Changing a minibinder against a VOC family protein

The target is a VOC family protein from Actinomycetes, or possibly one domain of it: MRPYQVAEIPSLLEEDRGLDSESQDRVNAAPSVTAFDHIRLDVADIDVAERFYADALGLSSVVRYDLADRVILQMAPDGRPAGVELWQERDLVPDPHPTHHVAFRVADVPALVEHIRALGYRIVTEPHRIAQETVAFVADPDHHTIELNDFLGRPTAGAPA

The starting binder is a minibinder of 74 residues: GEFEDLSEEELKKLKYSELIDRSSEELDLKPGEVSDAAYESLQELKAAGKSKVTKTEIIARAAEKLQEQKRAAQ

In silico complex, binder last:
């Protein structure tokens, strides 16, 4: 008898993740975080900040709340919820942290930096290589530090589109 | 233009977004140049020992800086 081994085709074998019946949901792992949602940034003027995140970084406004003592605007890429929450309070003058930053993934870091420079915003650190990625830092209108990186900009052979 | 002639009292009434729009239209300044002037104004007010700095003071001082730059360039 000569059994042969049938090669597995991993890409054709679907995992049962998230496709299980309701009874199987009761035996799944403990609840966990499913996605990053946002980071809050205090801003002096919500409209000025909105212009930066829209015109310089290409984010879209998701939702805005105009409240008695504050304005809150969430912005994200492509209308998705994950991004920044811009927070204007009546008497709050923003005090940006000297070393904390928010990071965005960018396909072409040098090109976006030149776009931001053309709008007159400050380039904190010019595009440069760190390990396998290009990184730059810019300042928003309240001088919060924004990192731009392209870690996913190097395609892997056979990777999904 | 009229921006360069605004009085100190008129500058104190400017909204930040109005400062950007007028700086673009009348001074050919980019939004980032205006926000840098506002940030510099905040740092200068802090360094002068003010215990409370208001948004109105920041914007007015930034507007004065931009007016002075325009006059010096003439």
């Amino acid at each position: 008898m000569r059994p042969y081994q049938v090669a597995e085709i991993p890409s054709l074998l679907e995992e049962d993740r998230g496709l299980d019946s309701e009874s199987q949901d009761r035996v799944n792992a403990a609840p966990s975080v499913t996605a990053f949602d946002h980071i809050r940034l205090d801003v002096a003027d919500i409209d000025v900040a909105e212009r930066f995140y829209a015109d310089a970084l290409g984010l879209s406004s998701v939702v805005r709340y105009d409240l008695a003592d504050r304005v809150i605007l969430q912005m994200a890429p492509d209308g998705r919820p994950a991004g920044v929450e811009l927070w204007q309070e009546r008497d709050l003058v923003p005090d940006p942290h000297p070393t904390h930053h928010v990071a965005f993934r960018v396909a072409d870091v040098p090109a976006l930096v030149e776009h931001i420079r053309a709008l007159g915003y400050r380039i904190v650190t010019e595009p440069h290589r760190i390990a396998q990625e290009t990184v730059a830092f810019v300042a928003d209108p309240d001088h919060h530090t924004i990192e731009l990186n392209d870690f996913l900009g190097r395609p892997t052979a056979g990777a999904p589109a | 233009g009229e921006f360069e002639d605004l009085s100190e009292e008129e500058l104190k009434k400017l909204k930040y977004s109005e400062l950007i729009d007028r700086s673009s239209e009348e001074l050919d300044l980019k939004p980032g140049e205006v926000s840098d002037a506002a940030y510099e104004s905040l740092q200068e007010l802090k360094a002068a020992g003010k215990s409370k700095v208001t948004k109105t003071e920041i914007i007015a001082r930034a507007a004065e800086k931009l007016q002075e730059q325009k006059r010096a360039a003439q």

The site is made largely of target loops, with V48, R51 and L119 contributed by helices. From the binder's second helix, Y16 rests on target D45 and V48, I20 also meets V48, and D21 forms a salt bridge with target R51. Binder K30, P31 and G32, where a loop enters the third helix, lie along target L119, G120 and Y121.

Further along that helix, binder S35, Y39 and L42 touch target P141, H143 and V93, respectively, while binder D36 and K46 pair with the opposite charges of target R122 and D95. From the fourth helix, binder K55 hydrogen bonds to the target backbone at A44 and E89, and binder I58 leans on target V93.

All the structures and binding effects described here come from computer prediction, not from laboratory measurement. Each design is made from the best one so far, called the baseline, and compared with it. Changes always refer to the binder.

Q: Does G32A hurt predicted binding?

A: Yes, it hurts. Glycine, near the start of the third helix, makes a backbone hydrogen bond with target L119. Alanine finds no lasting contact and the binder shifts, moving its Y16 from target D45 and V48 toward R90 and V93. In this sequence, the added methyl group seems enough to unsettle the fit. The starting design remains the baseline.

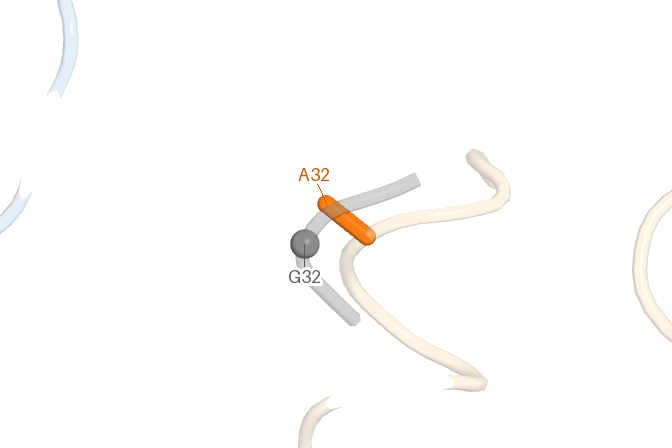
G32A with the old binder laid onto the new pose, in gray for the old residue and orange for the new, with blue reserved for target residues where any are drawn. Here and below, any dashes link polar atoms that lie close in one sampled model; the text counts only contacts that most of the models share.

Q: What is the verdict on K30T: tighter, looser or the same predicted binding?

A: About the same. The loop lysine lies against target L119 and G120, whereas threonine touches G120 and hydrogen bonds to its backbone. The backbone bond from binder G32 also moves from target L119 to G120. It looks like an even trade, and K30 stays.

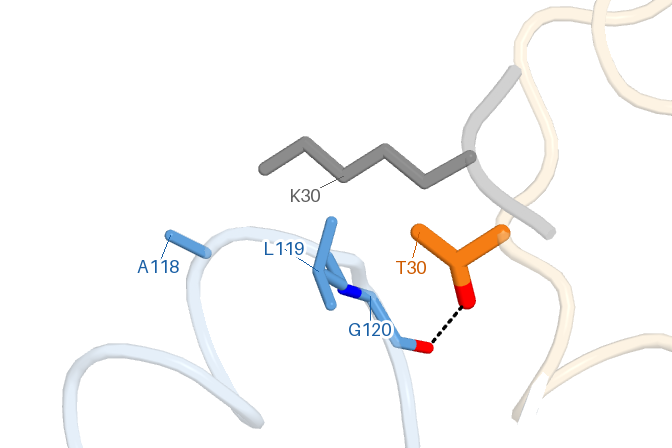
K30T beside target A118, L119 and G120.

Q: Is the design with D21E and Y39F predicted to bind better than the baseline, worse or the same?

A: Much the same. Binder position 21 loses its salt bridge with target R51, and in a shifted pose the glutamate sits near the like charge of target D45. Phenylalanine keeps tyrosine's contact with target H143 and adds P96. Gains and losses may cancel, and neither change is kept.

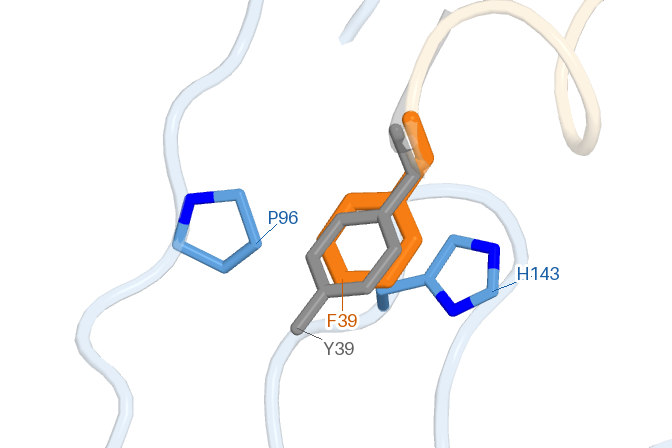
Y39F with target P96 and H143, the old binder overlaid on the new pose.

Q: Might D21E on its own make this a weaker binder?

A: Yes, it is predicted to be weaker. Glutamate has aspartate's charge but is one carbon longer, and it gives up the bridge to target R51 without finding a steady partner. The binder shifts, taking its Y16 and I20 off target V48. Charge alone seems insufficient here, and Y39F may have offset the damage in the previous design. D21 stays.

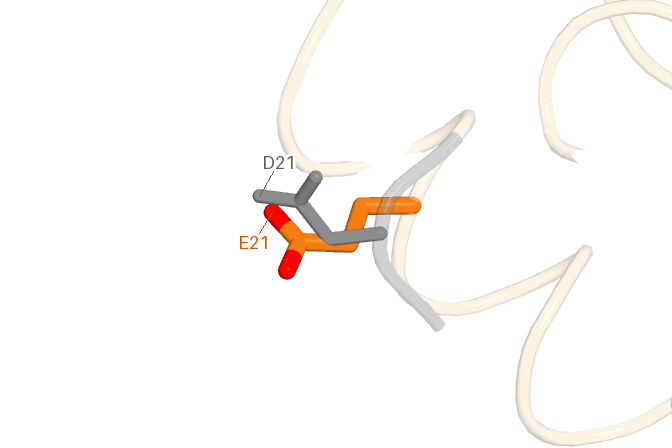
D21E, with the old binder overlaid on the new pose.

Q: Do I20Q and Y39F together hurt binding?

A: No, they are predicted to help. In the second helix, isoleucine's nonpolar contact with target V48 gives way to a hydrogen bond from glutamine's amide to target R51. Binder F39 stays against target H143 without tyrosine's hydroxyl. Hydrogen bonds also appear from binder Y16 to the backbone of target P141 and from binder S17 to target D45. This richer polar network may explain the gain, though neither change is tested alone. Both enter the baseline.

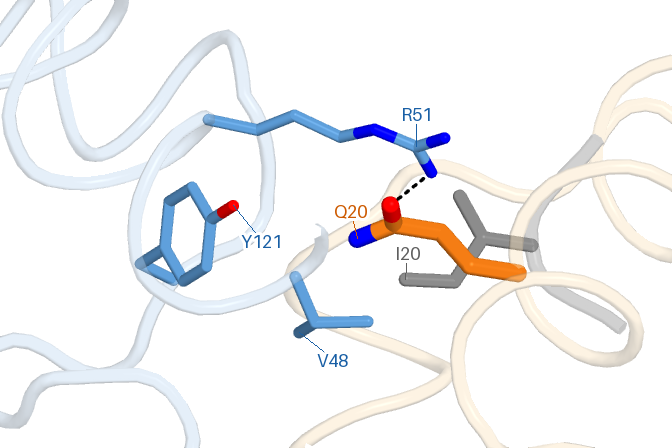
I20Q among target V48, R51 and Y121.

Q: With S35E and I58V, is modelled binding tighter, looser or the same?

A: Far looser. In the baseline, the small binder S35 sits against target P141, and binder I58 against target V93. The changed binder cannot be placed reliably, so its contacts are unknown. A long, charged glutamate may crowd the proline, or the shorter valine may lose its reach, but the two effects cannot be separated. Both changes are dropped.

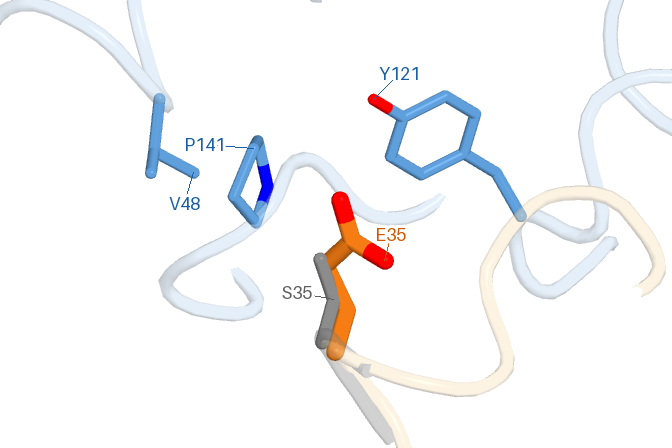
S35E laid onto the baseline pose, near target V48, Y121 and P141.

Q: Does K30R come out better, worse or the same for predicted binding?

A: Much worse. Lysine lies along target L119 and G120, and with arginine no dependable binding arrangement emerges. The charge is unchanged and the smaller threonine is tolerated in an earlier design, so arginine's broad guanidinium group may be the difficulty. K30 stays.

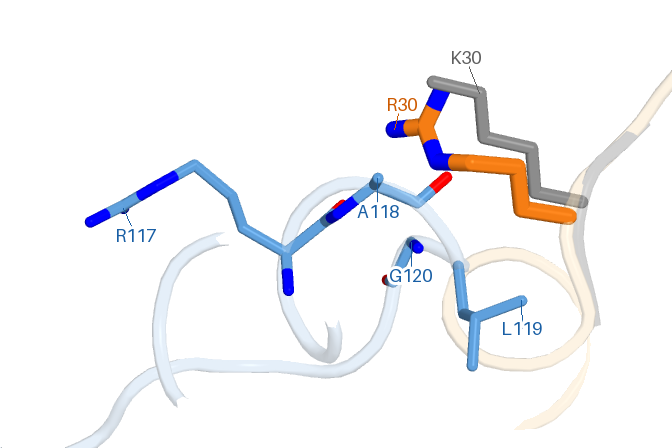
K30R laid onto the baseline pose, beside target R117, A118, L119 and G120.

Q: Would K15Y with K46Q make the binder weaker?

A: Yes, weaker in the prediction. Binder K15, in a loop, only grazes target D45, and tyrosine makes no lasting contact. Binder K46 has a salt bridge with target D95, which the neutral glutamine hardly reaches. Losing that charge pair is a plausible cause, though K15Y could contribute. Neither is kept.

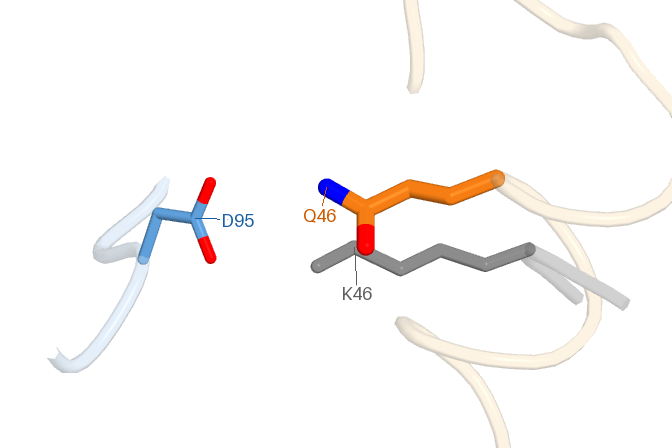
K46Q next to target D95.

Q: Does Y16D hurt modelled binding?

A: Yes, severely. The tyrosine covers target A44, D45 and V48 and hydrogen bonds to the backbone of P141. With aspartate, the binder's position is uncertain. The change removes a broad ring and would put a negative charge near target D45, both probably costly. Y16 stays.

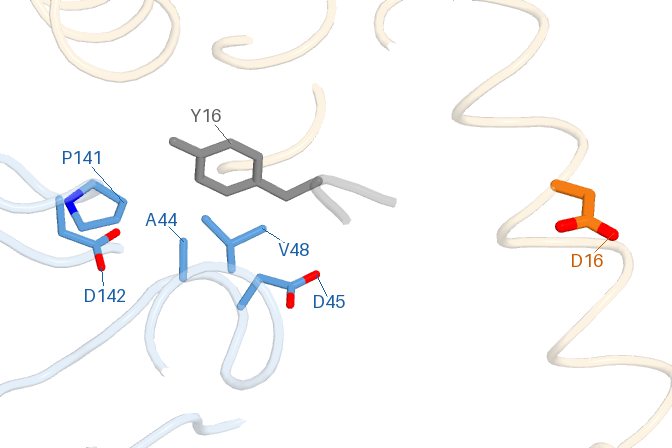
Y16D laid onto the baseline pose, with target A44, D45, V48, P141 and D142.

Q: What is the computed verdict on P31L: tighter, looser or the same?

A: Looser by a wide margin. Proline opens the third helix and nestles against target L119 and Y121, while the leucine design has no trustworthy pose. Leucine is also nonpolar, so proline's compact ring and constrained backbone may be what matter. P31 stays.

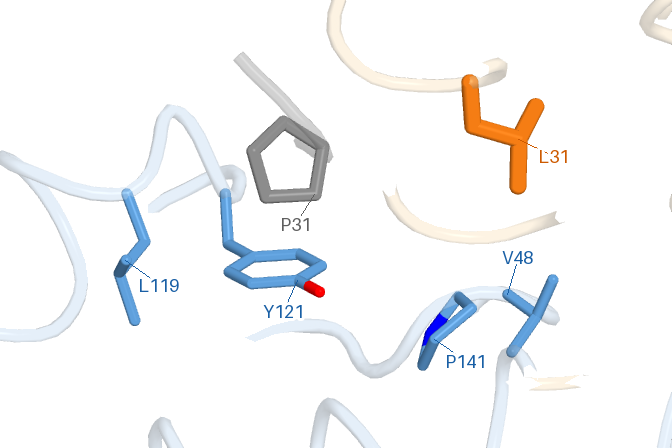
P31L laid onto the baseline pose, near target V48, L119, Y121 and P141.

Q: Is Q20R expected to bind better than the baseline, worse or the same?

A: Far worse. Glutamine hydrogen bonds to target R51, and arginine would bring a second positive charge to that spot. Repulsion is a reasonable guess, but there is no reliable model of the new complex to confirm it. Q20 stays.

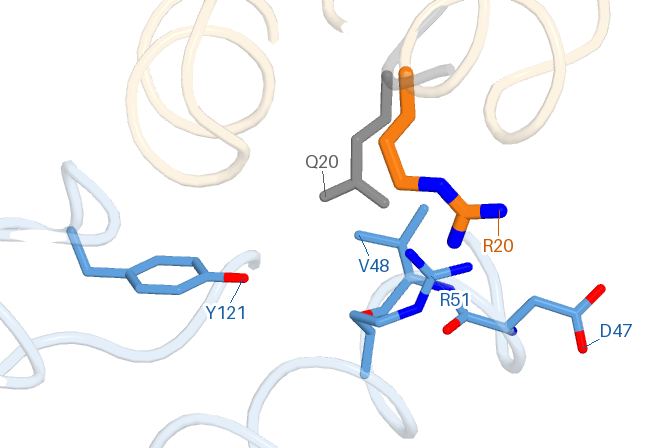
Q20R with target D47, V48, R51 and Y121.

Q: Could Y16K together with D21Y weaken the binder?

A: Yes, it is predicted to be much weaker. The pair removes both the ring that covers target A44, D45 and V48 and the acid that pairs with target R51. No convincing pose results, and either loss could be responsible. The baseline is unchanged.

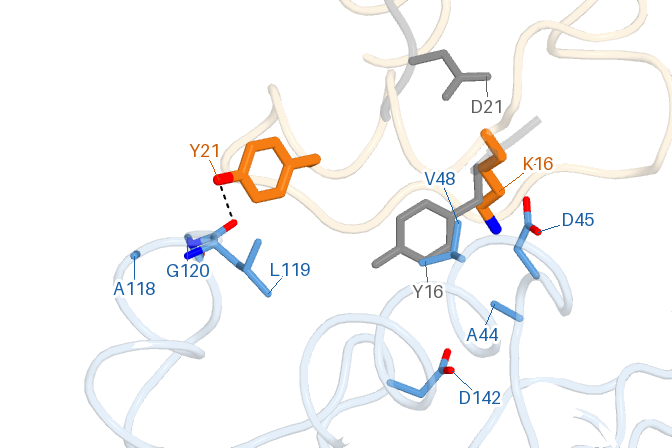
Y16K and D21Y, with target residues including A44, D45, V48, L119 and G120.

Q: Does G32A hurt binding when made on the baseline carrying Q20 and F39?

A: No, here it is predicted to help. Glycine's backbone hydrogen bond with target L119 becomes one with G120, and alanine also settles against target Y121 and R122. The same change displaces the starting binder, so perhaps I20Q and Y39F steady the pose enough for the methyl group to become useful. A change that fails in one sequence can succeed in another. A32 joins the baseline.

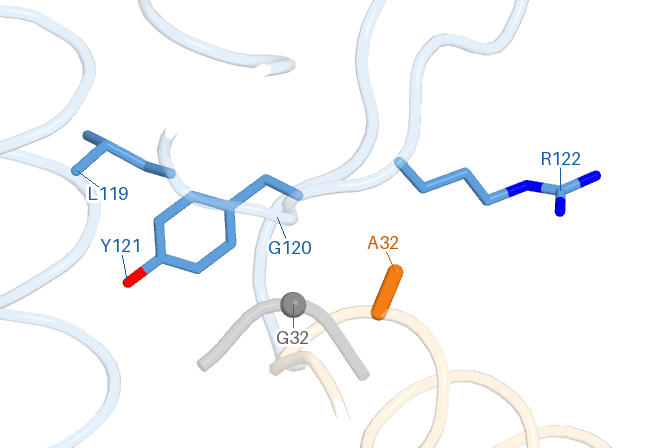
G32A beside target L119, G120, Y121 and R122.

Q: Does V53F give tighter, looser or the same predicted binding?

A: Roughly the same. Valine, in a binder loop, just brushes target V93, and the larger phenylalanine rests against it more fully. The extra nonpolar contact appears to be worth little, and V53 stays.

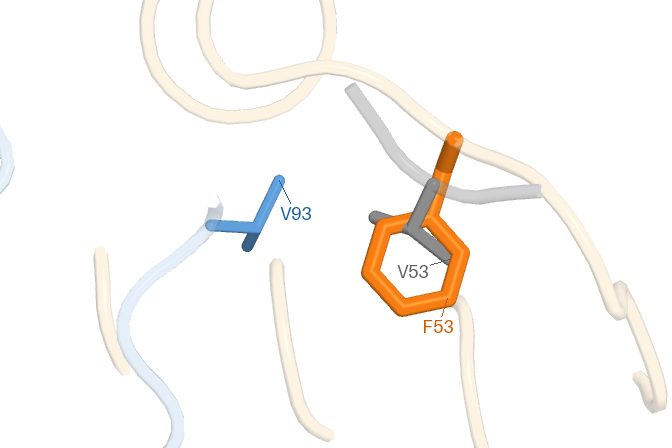
V53F next to target V93.

Q: Is S23A better, worse or the same for computed binding?

A: Much worse. Neither serine nor alanine at this position in the second helix keeps in touch with the target. Yet the binder moves, and its Y16 leaves target D45, V48 and P141 for V93 and P94. The contacts do not explain why losing a hydroxyl causes this, though a role within the binder is possible. S23 stays.

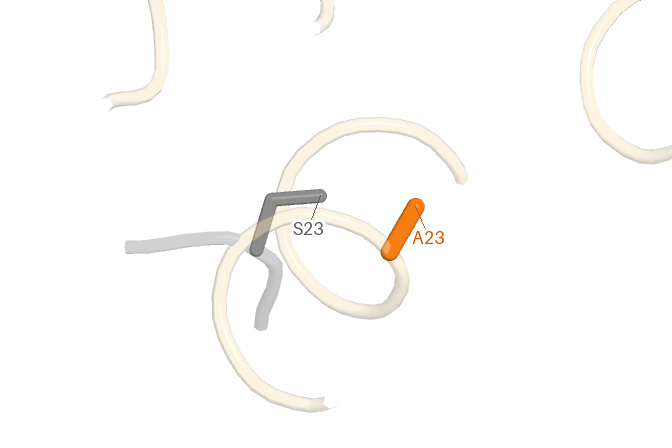
S23A, with the old binder overlaid on the new pose.

Q: Might K30P and V53F together make a weaker binder?

A: Not weaker, just about equivalent in the prediction. Proline touches target G120 as lysine does, and phenylalanine again lies against target V93. Binder position 30 apparently needs no positive charge. Neither change is carried forward.

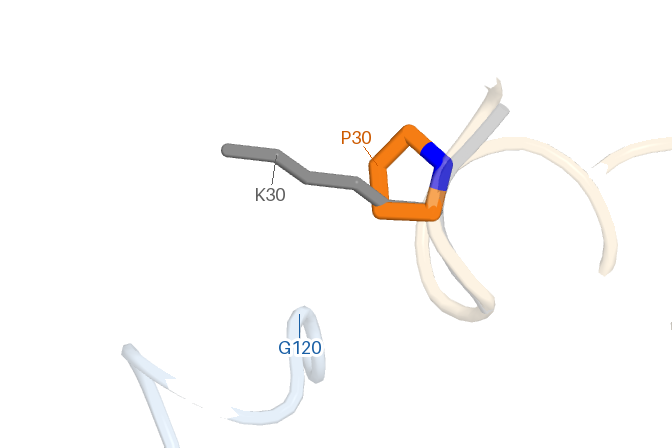
K30P next to target G120.

Q: Does K46Q by itself hurt predicted binding?

A: Yes, it does. The salt bridge with target D95 becomes a hydrogen bond from a neutral amide, and binder Q20 loses its contacts with target V48 and R51. Both designs containing K46Q fall behind, which suggests that the positive charge is useful. K46 stays.

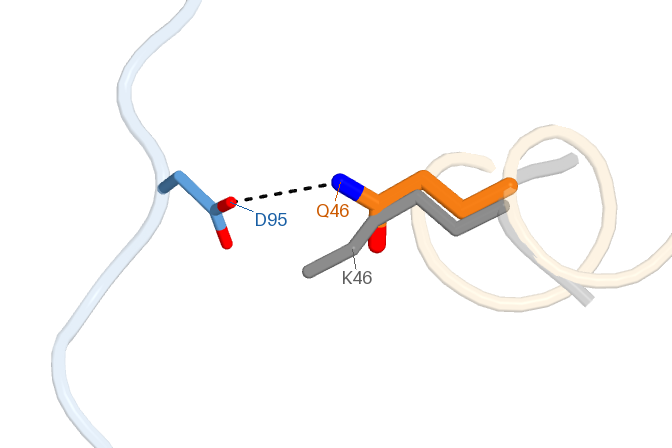
K46Q with target D95.

Q: What is the verdict on I58M: tighter, looser or the same modelled binding?

A: Essentially the same. In this baseline, the fourth helix's isoleucine only skims target V93, and the more flexible methionine skims both V93 and A44. Binder L42 gains contact with target V93, while binder Y16 loses its packing against target P141. These differences seem to balance, and I58 stays.

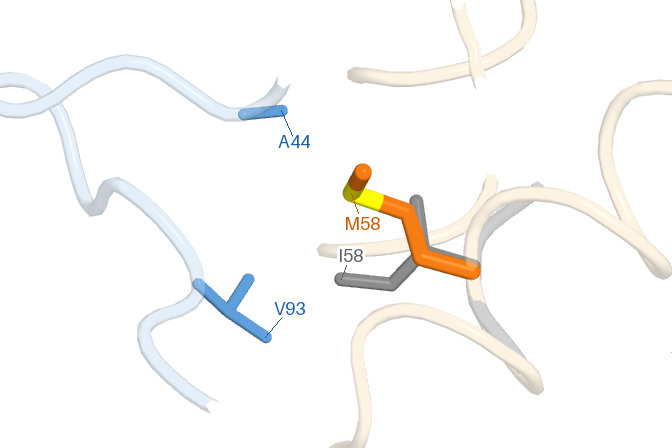
I58M near target A44 and V93.

Q: Is A32V predicted to bind better than the baseline, worse or the same?

A: Worse. Valine keeps alanine's backbone bond with target G120 and its contacts with Y121 and R122, and also presses against G120. However, binder Q20 loses its hydrogen bond to target R51. The branched side chain may nudge the binder enough to cost more elsewhere than it gains locally. A32 stays.

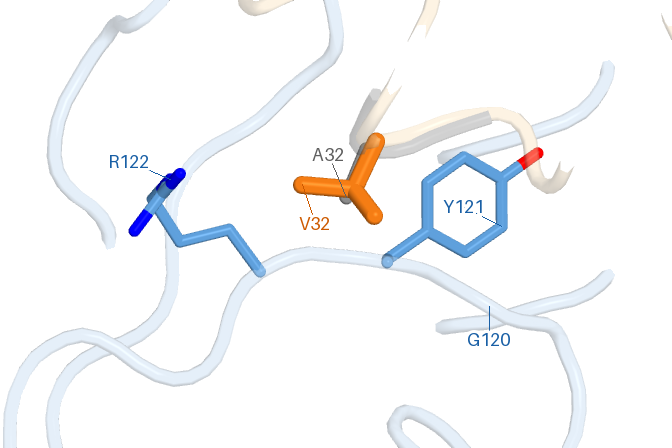
A32V beside target G120, Y121 and R122.

The best design overall carries I20Q, G32A and Y39F. Its interface is modelled with confidence, and it is predicted to bind far better than the starting design.

Its sequence is: GEFEDLSEEELKKLKYSELQDRSSEELDLKPAEVSDAAFESLQELKAAGKSKVTKTEIIARAAEKLQEQKRAAQ

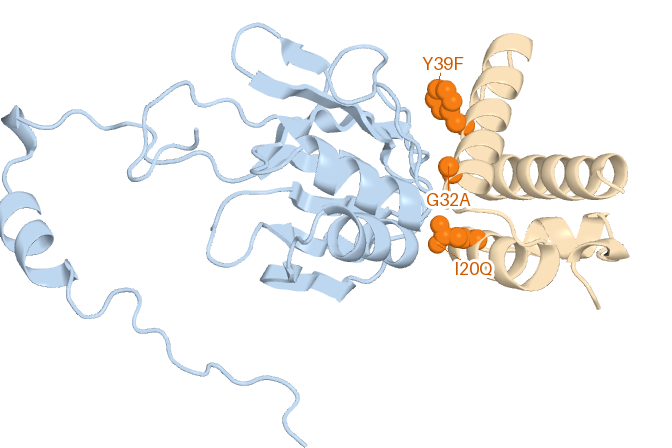
The whole final complex, with the target pale blue, the binder pale orange and the side chains from I20Q, G32A and Y39F as orange spheres.

The predictions favor a binder whose second helix stays seated at target D45, V48 and R51. That means tyrosine at binder position 16, covering target A44, D45 and V48 and bonding to the backbone of P141, with binder S17 hydrogen bonding to D45. Target R51 is best met by a neutral amide at position 20 and a short acid at 21. Serine is favored at binder position 23 despite having no steady target contact.

Along target G120 to R122, the predictions favor compact binder residues: proline at 31 and, once Q20 and F39 are present, alanine at 32. Position 30 accepts lysine, threonine or proline in the designs tried. Further along, the best design puts a small serine at 35 against target P141, an aromatic ring at 39 against target P96 and H143, and a positive charge at 46 opposite target D95. Binder D36 pairs with target R122 and bonds to H143, and binder K55 bonds to the target backbone at A44 and E89, though neither is tested by a change.

The predictions weigh against a charged replacement for binder Y16, arginine at 20 or 30, glutamate at 21, alanine at 23, leucine at 31, valine at 32, glutamine at 46, and S35E combined with I58V. Adding nonpolar reach toward target V93 from binder position 53 or 58 brings no clear predicted gain.